Shaping a minibinder against a transcriptional regulator

The surface this binder covers on its target, a transcriptional regulator, is a largely helical patch of nonpolar side chains bordered by charged ones, with a strand and loops alongside. The binder is a helical miniprotein of 82 residues. All structures and binding outcomes here are computed predictions, and none is measured in an experiment.

Target sequence: MPDDLFKALADPTRRTILDELTEQSGQTLFEICARLSMKHRLGISRQAVSQHLAVLEAAGLVETRREGRYKFHDLNTAPLRQITERWPTHDTPEPEERTP

Starting binder sequence: QSLAEEYEYGVRLFEDAAREGPGGGDAEPPSPLADLFLDFVESGEEDIDFERIVALMKDFLSPPEMRAMARFARRLLEERLQ

Co-folded model of the target and the binder:
Amino acid sequence: MPDDLFKALADPTRRTILDELTEQSGQTLFEICARLSMKHRLGISRQAVSQHLAVLEAAGLVETRREGRYKFHDLNTAPLRQITERWPTHDTPEPEERTP
Amino acid sequence: QSLAEEYEYGVRLFEDAAREGPGGGDAEPPSPLADLFLDFVESGEEDIDFERIVALMKDFLSPPEMRAMARFARRLLEERLQ
């Protein structure tokens, strides 16, 4: 489970896909492929993108839903909570935390 | 055929959007988008949402390029889904 999350995040293409879904969730495979090609200049095949999405879905970072005969990919950031639970962060960085 | 009728409708939406905007001339379709569209048509495993694809392409393409893509899409429909 946690190992799947870190492996999913390690690939730079998968991080770019997550960035695009953060900007606009609910994209079809065509939309994701088009943005990776045109905006990010990635020469990556539809099949490779589909495989990346499957890895992200297995890690819980992407969820799919069908509306009619179309398949949409939604971002799910809930699994990322595991990271901040393991290594907590501060909600608001405070200069006072390091006051001498 | 129901599927062929859906694609014809979708290509018409594409063609209608391609007539918007100024300019004419003989633009080439952008190779990455043309290749992607061909791959999706040939795969047959993903349905093509022409309304979303047209909207997306209007963000990336000039009007002449959009017209070139519409011609490309019409040709693919005629060759692959007759």

At the start, the binder's second and third helices lie over target L29, F30, A34 and M38, and the loop between them meets target R69 and Y70. All substitutions are in the binder. Each candidate is made from the incumbent, the best design so far, and compared with it.

1. Problem: What follows from D47V in the connecting loop and L56V in helix 3? Solution: The candidate ranks better and becomes the incumbent. V47 stays against target R69 and Y70, giving up the aspartate's salt bridge to R69. The shorter V56 keeps target F30 and R35 and trades E31 for A34, while binder P30 gains target M38. Compact nonpolar side chains may suit these sites, but the pair leaves their shares unresolved.

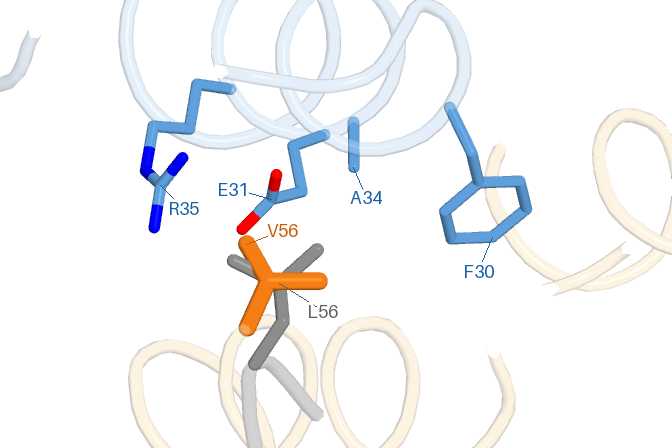
L56V beside target F30, E31, A34 and R35, with the old side chain gray, the new one orange and target residues blue. Each close-up shows one of several predicted models, with close polar atoms joined by dashes; the text counts only contacts that most of the models share.

2. Problem: How do P32M and F40Y, both in helix 2, fare together? Solution: They come out behind in the prediction. P32 only grazes target S37 and M38, whereas methionine rests on S37 and G43. Y40 keeps the phenylalanine's partners, target L29, F30 and R46, and adds a hydrogen bond to the F30 backbone. Binder V56 loses target F30 and A34, which may outweigh the additions.

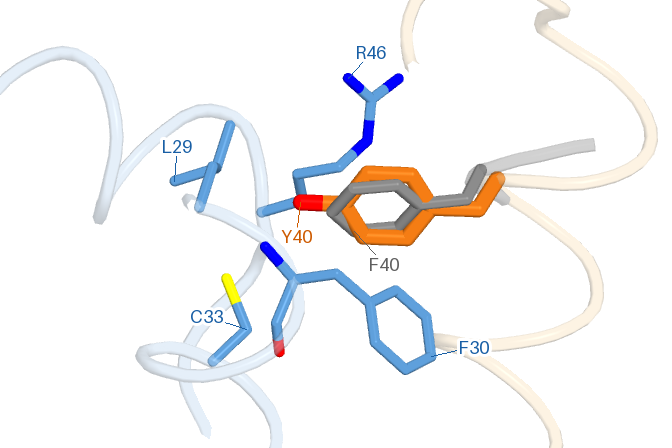
F40Y with target L29, F30, C33 and R46.

3. Problem: What does L33F do in helix 2? Solution: It ranks worse. Like leucine, the ring touches target A34 and M38, but it also reaches F30. Binder V56 and M57 both lose that target residue, although binder F40 gains target C33. The bulky ring plausibly crowds helix 3 away from F30.

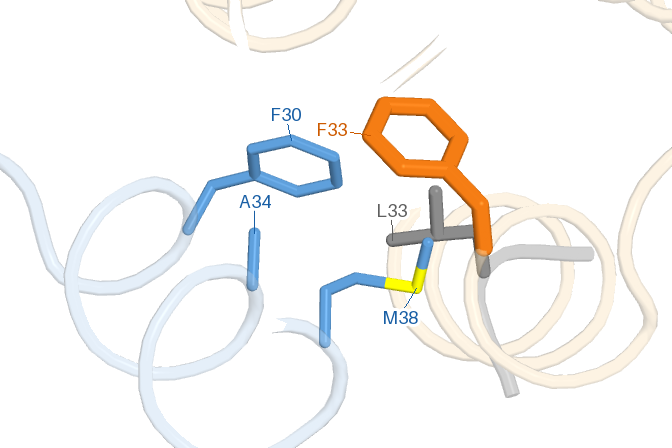
L33F with target F30, A34 and M38.

4. Problem: Where does F40R in helix 2 leave the design? Solution: Far behind in the prediction. The complex has no reliable arrangement, so the arginine's contacts cannot be read. The likely cost is putting a charge where a ring covered target L29 and F30, next to the already positive target R46.

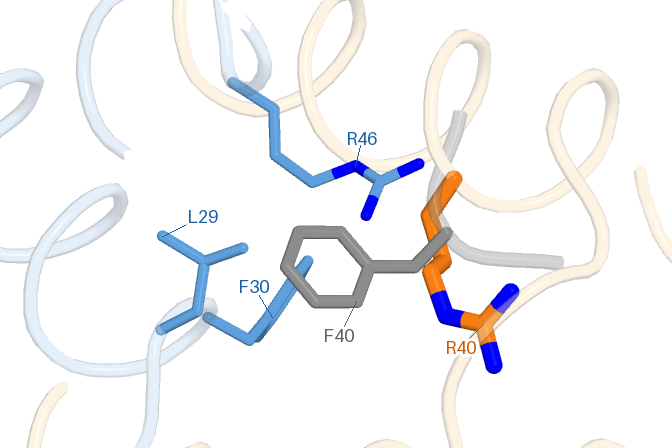
F40R with target L29, F30 and R46.

5. Problem: And what of F40S, a small polar residue at the same site? Solution: This candidate ranks worse. Serine loses target L29 and only brushes F30 and R46. Binder L36 picks up target R46, while binder P30 leaves target M38. Serine appears too small to cover the surface that phenylalanine does.

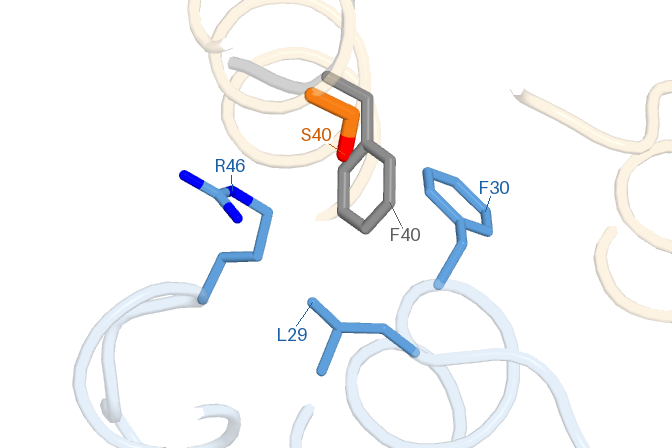
F40S with target L29, F30 and R46.

6. Problem: How does E46W in the connecting loop compare? Solution: It comes out behind. The glutamate lies against target L29, but tryptophan finds no lasting partner. Binder I48 gains a backbone hydrogen bond to target Y70, and binder P30 loses target M38. A large ring presumably offers little unless it settles against something.

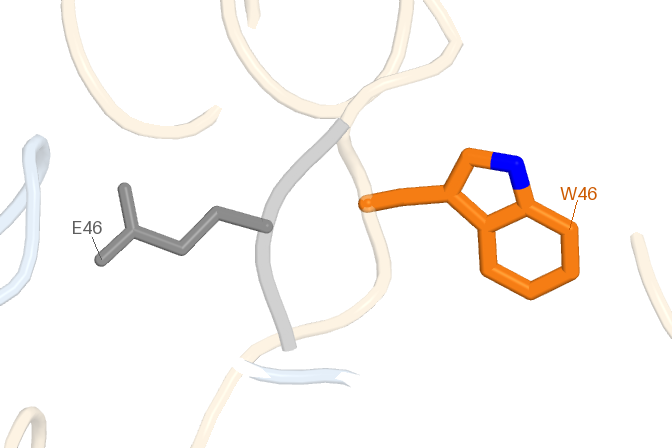
E46W, with the old binder laid onto the new pose and no target residue near enough to draw.

7. Problem: What happens when L33F in helix 2 comes with E45Y in the loop? Solution: The pair ranks worse. F33 again adds target F30 to A34 and M38. E45 has a salt bridge to target R46 in the incumbent, whereas tyrosine holds no steady contact. Other packing is rearranged, with binder I48 gaining target F30 and binder L36 losing target A34, among other shifts. Since L33F trails even alone, the cost of the lost bridge is uncertain.

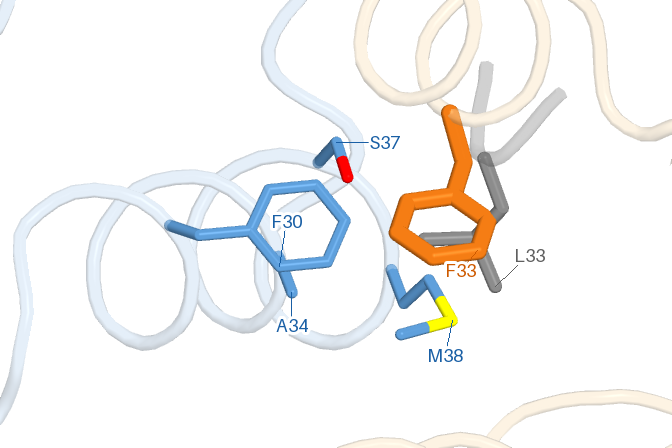
L33F with target F30, A34, S37 and M38.

8. Problem: What is the effect of L61F, in the loop after helix 3? Solution: The design ranks far worse. Leucine has no regular target partner, while phenylalanine reaches target M38. Some contacts form elsewhere, but binder L33 loses target A34, and binder V56 loses both F30 and A34. The new contact seems to come at the price of disturbed central packing.

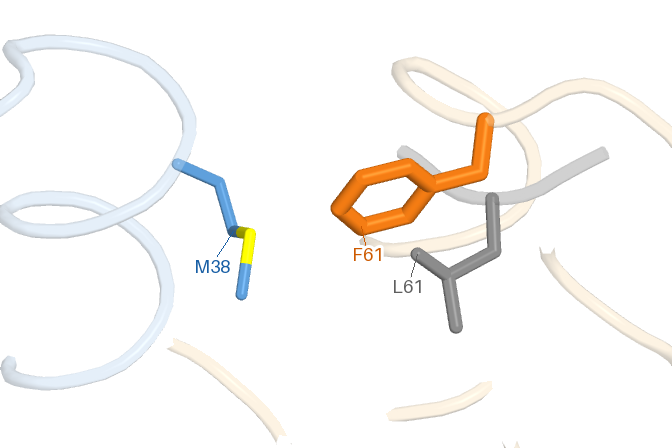
L61F with target M38.

9. Problem: How does helix 2 take L33E and S43D? Solution: The candidate falls far behind in the prediction, and its placement on the target is too uncertain to give contacts. In the incumbent, L33 sits on target A34 and M38, and S43 skims target R46. A charge on that nonpolar patch is a plausible cause, though neither substitution is tested alone.

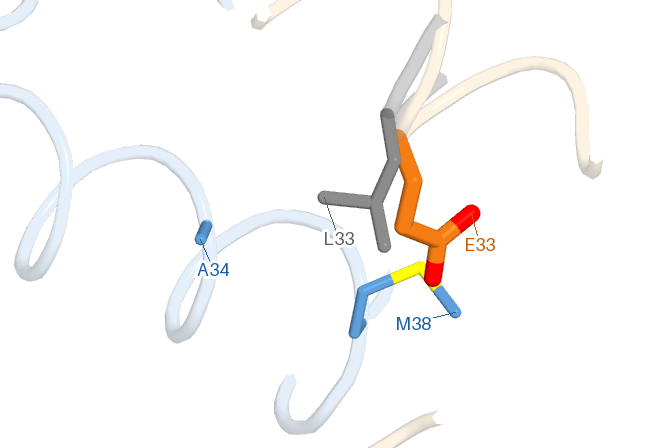
L33E with target A34 and M38, the variant laid onto the earlier design's pose.

10. Problem: What comes of F40V in helix 2 with I53Y in helix 3? Solution: Together they rank far worse. Valine keeps target F30 but no longer reaches L29 or R46. Tyrosine touches target F30 as isoleucine does, yet binder V56 and M57 lose it, and V56 also leaves target A34. Shrinking one neighbour of F30 while enlarging another probably spoils the fit around it.

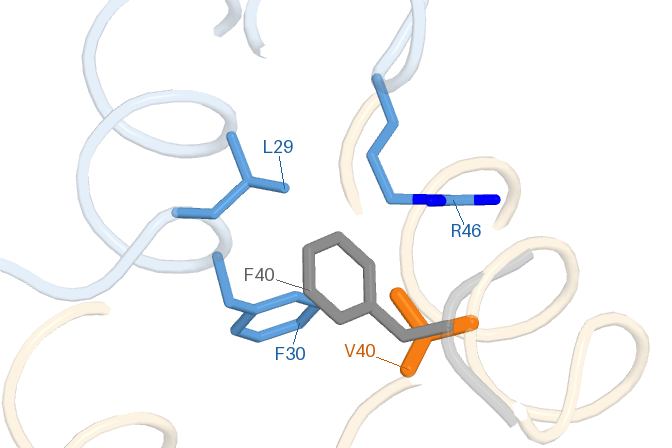
F40V with target L29, F30 and R46.

11. Problem: Where does D49S in the connecting loop rank? Solution: It comes out ahead and is carried forward. Serine rests on target Y70 just as aspartate does. Binder F40 gains target C33 and binder R52 gains target T28, while binder P30 loses target M38. A smaller, uncharged residue may let the neighbouring helices settle more closely.

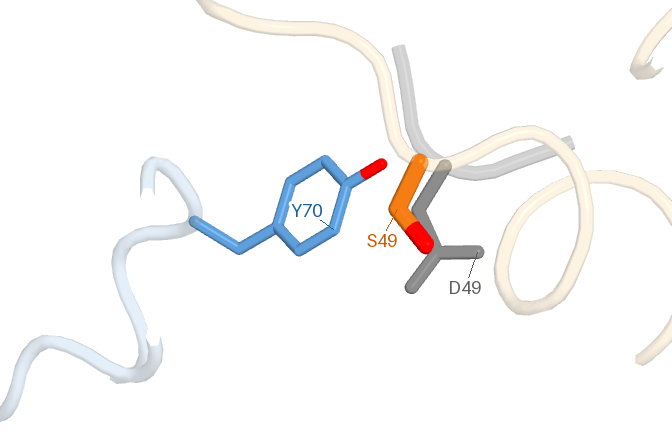
D49S with target Y70.

12. Problem: How do V47E in the loop and V56Y in helix 3 perform? Solution: They rank far worse than the incumbent. Glutamate keeps target Y70 but loses R69, despite their opposite charges. V56 at this stage touches target F30, E31, A34 and R35, of which tyrosine retains only R35. Binder L33 also loses target A34. The ring may be too large for the site, though either substitution could contribute.

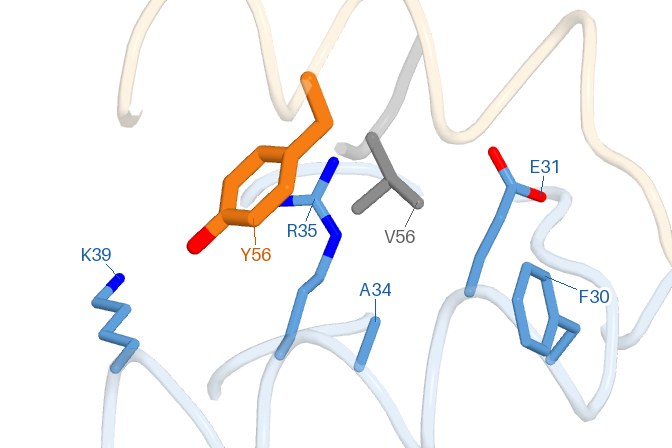
V56Y with target F30, E31, A34, R35 and K39.

13. Problem: What do L33M and F40D do in helix 2? Solution: They put the candidate far behind. Methionine preserves the leucine's contacts with target A34 and M38. Aspartate touches target F30 and forms a salt bridge to R46, but gives up L29 and C33. Meanwhile binder D39 loses its own bridge to target R46, and binder F37 leaves target F30. The design apparently just swaps one charge pair for another while shedding nonpolar packing.

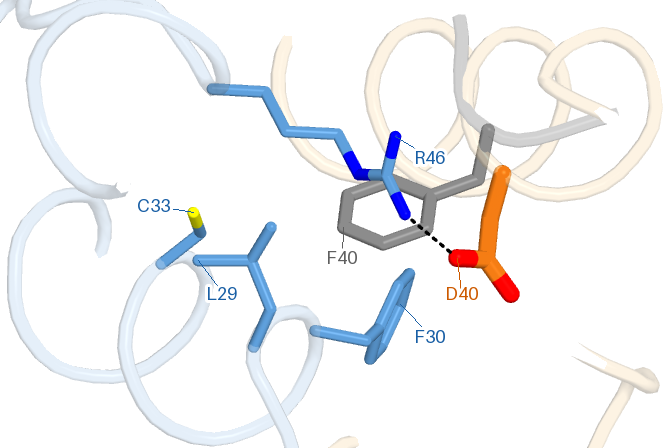
F40D with target L29, F30, C33 and R46.

14. Problem: What if L33M is paired with F37Y, also in helix 2? Solution: The prediction is about level, and the incumbent stays. Methionine adds target F30 to A34 and M38, while tyrosine has only a light touch on F30 where phenylalanine packs against it. Both may be tolerated, or their effects may cancel. This suggests that F40D is the greater burden in candidate 13.

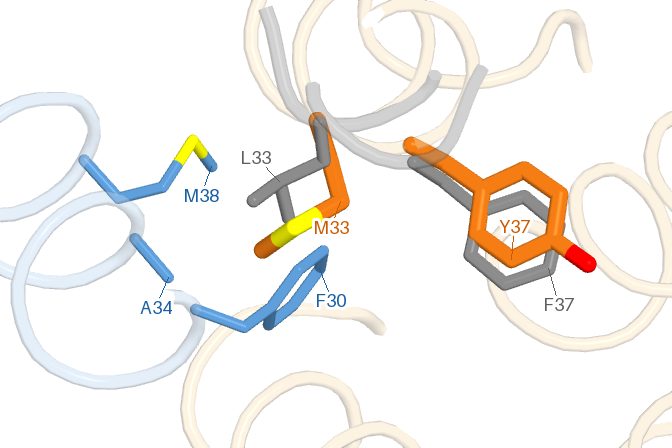
L33M and F37Y with target F30, A34 and M38.

15. Problem: How do the helix 2 aromatic swaps F37W and F40Y turn out? Solution: The result ranks far worse. Tryptophan still meets target F30, but Y40 keeps no stable hold on target L29, F30, C33 or R46. Binder D59 also loses a salt bridge to target R35. Because Y40 does pack in candidate 2, its detachment here may reflect two enlarged rings competing for room.

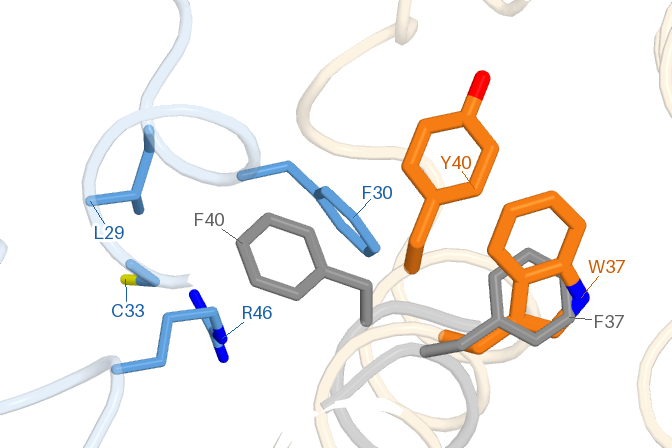
F40Y and F37W with target L29, F30, C33 and R46.

16. Problem: What does I48L in the connecting loop bring? Solution: It ranks better, giving a new incumbent. Both isoleucine and leucine only graze target Y70, so the contacts do not explain the gain. The different branching might suit the loop's own shape.

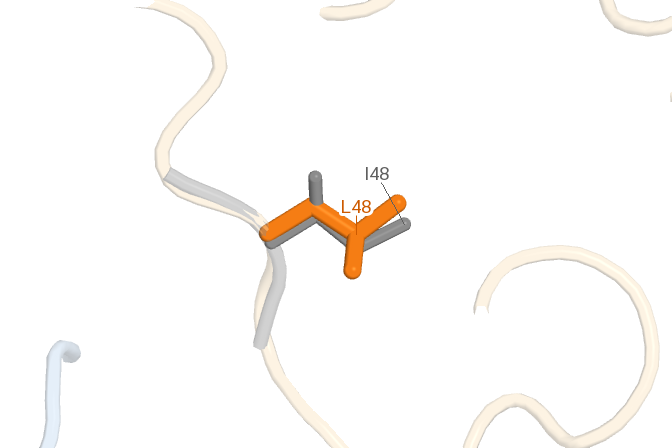
I48L, with no target residue near enough to draw.

17. Problem: How does V47D, which restores the starting loop residue, compare? Solution: It comes out behind. Aspartate keeps target Y70 and makes a hydrogen bond to the K71 backbone, but loses the valine's packing on R69, and the starting salt bridge does not return. Binder D39 gains packing on target R46. This single substitution supports valine at 47 in its own right, perhaps because it lies against both target R69 and Y70.

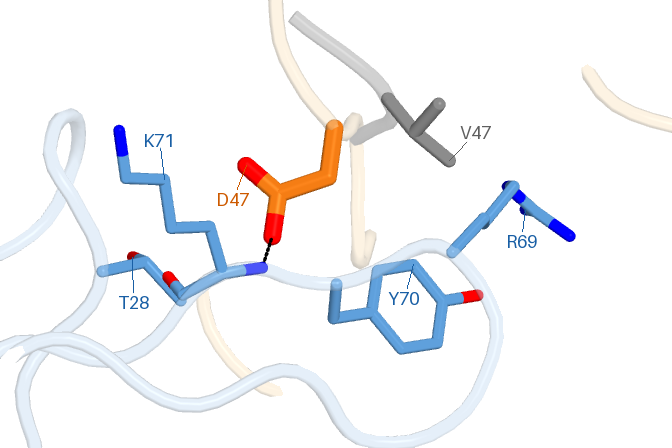
V47D with target T28, R69, Y70 and K71.

18. Problem: What is the outcome of L48F in the same loop? Solution: The candidate ranks worse. The ring comes no more firmly onto target Y70 than leucine does. Binder P32 loses target M38 and binder F40 loses target C33, though binder D39 gains packing on target R46. The extra bulk may act indirectly by shifting helix 2.

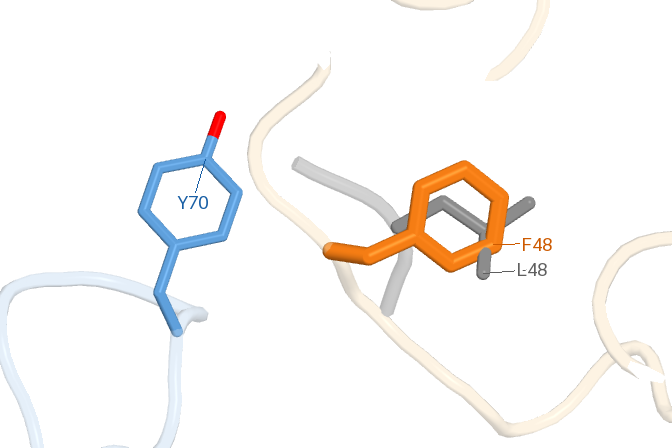
L48F with target Y70.

19. Problem: How does the loop respond to the charge reversal E46K? Solution: The design lands far behind in the prediction. Lysine gives up the glutamate's contact with target L29 and merely brushes R69. Binder F40 loses target C33, while binder D39 gains packing on target R46. Both replacements at binder position 46 lose L29, and repulsion from target R69 and K71 may add to the cost of lysine.

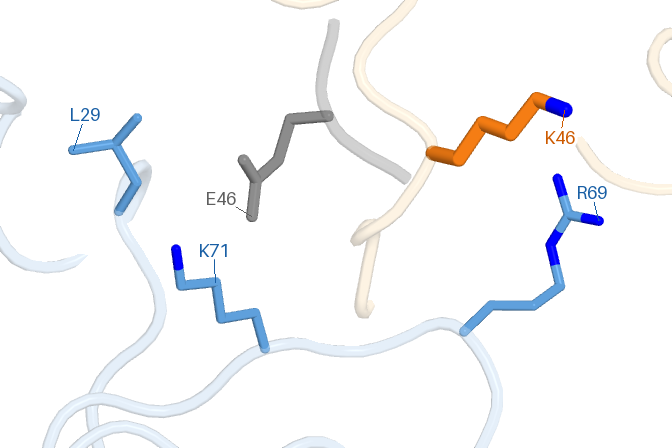
E46K with target L29, R69 and K71.

The best design overall is candidate 16, which carries D47V, I48L, D49S and L56V. It ranks far better than the start, and its interface is predicted with confidence.

Final binder sequence: QSLAEEYEYGVRLFEDAAREGPGGGDAEPPSPLADLFLDFVESGEEVLSFERIVAVMKDFLSPPEMRAMARFARRLLEERLQ

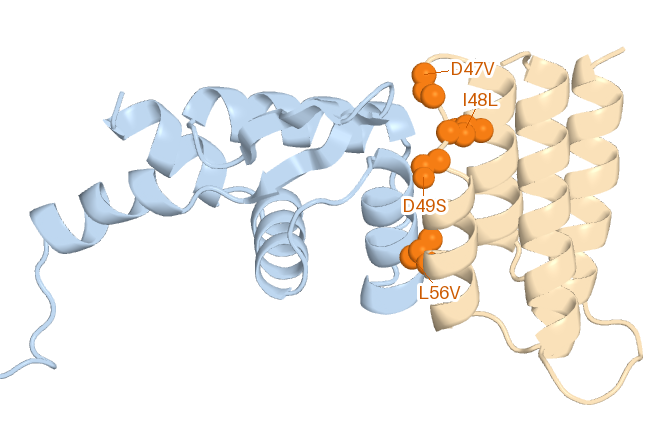
The whole final complex, with the target pale blue, the binder pale orange and side chains that differ from the start as orange spheres.

What, then, does this target want from a binder? The predictions favor a closely fitted nonpolar face. Binder L36, F37, F40, I53, V56 and M57 surround target F30, while binder P30, P32, L33 and F60 cover target M38. Phenylalanine is the preferred residue at binder position 40, since every candidate that replaces it ranks worse, although only arginine and serine are tested alone. Position 33 favors leucine over phenylalanine, with methionine possibly tolerated. Valine fits at 56, but its separate contribution is unknown.

In the binder's connecting loop, the predictions favor glutamate at 46, valine at 47, leucine at 48 and serine at 49, beside target L29, R69 and Y70. Around the rim, the modelled complex pairs binder E6 with target R69, binder D39 and E45 with target R46, binder R52 with target E31, and binder D59 with target R35.

The predictions disfavor charges on the nonpolar face, lysine at binder position 46, and added aromatic bulk at 33, 46, 48 or 61. A new contact is best judged by what it displaces, because several candidates that gain one lose packing around target F30 and A34 and come out behind.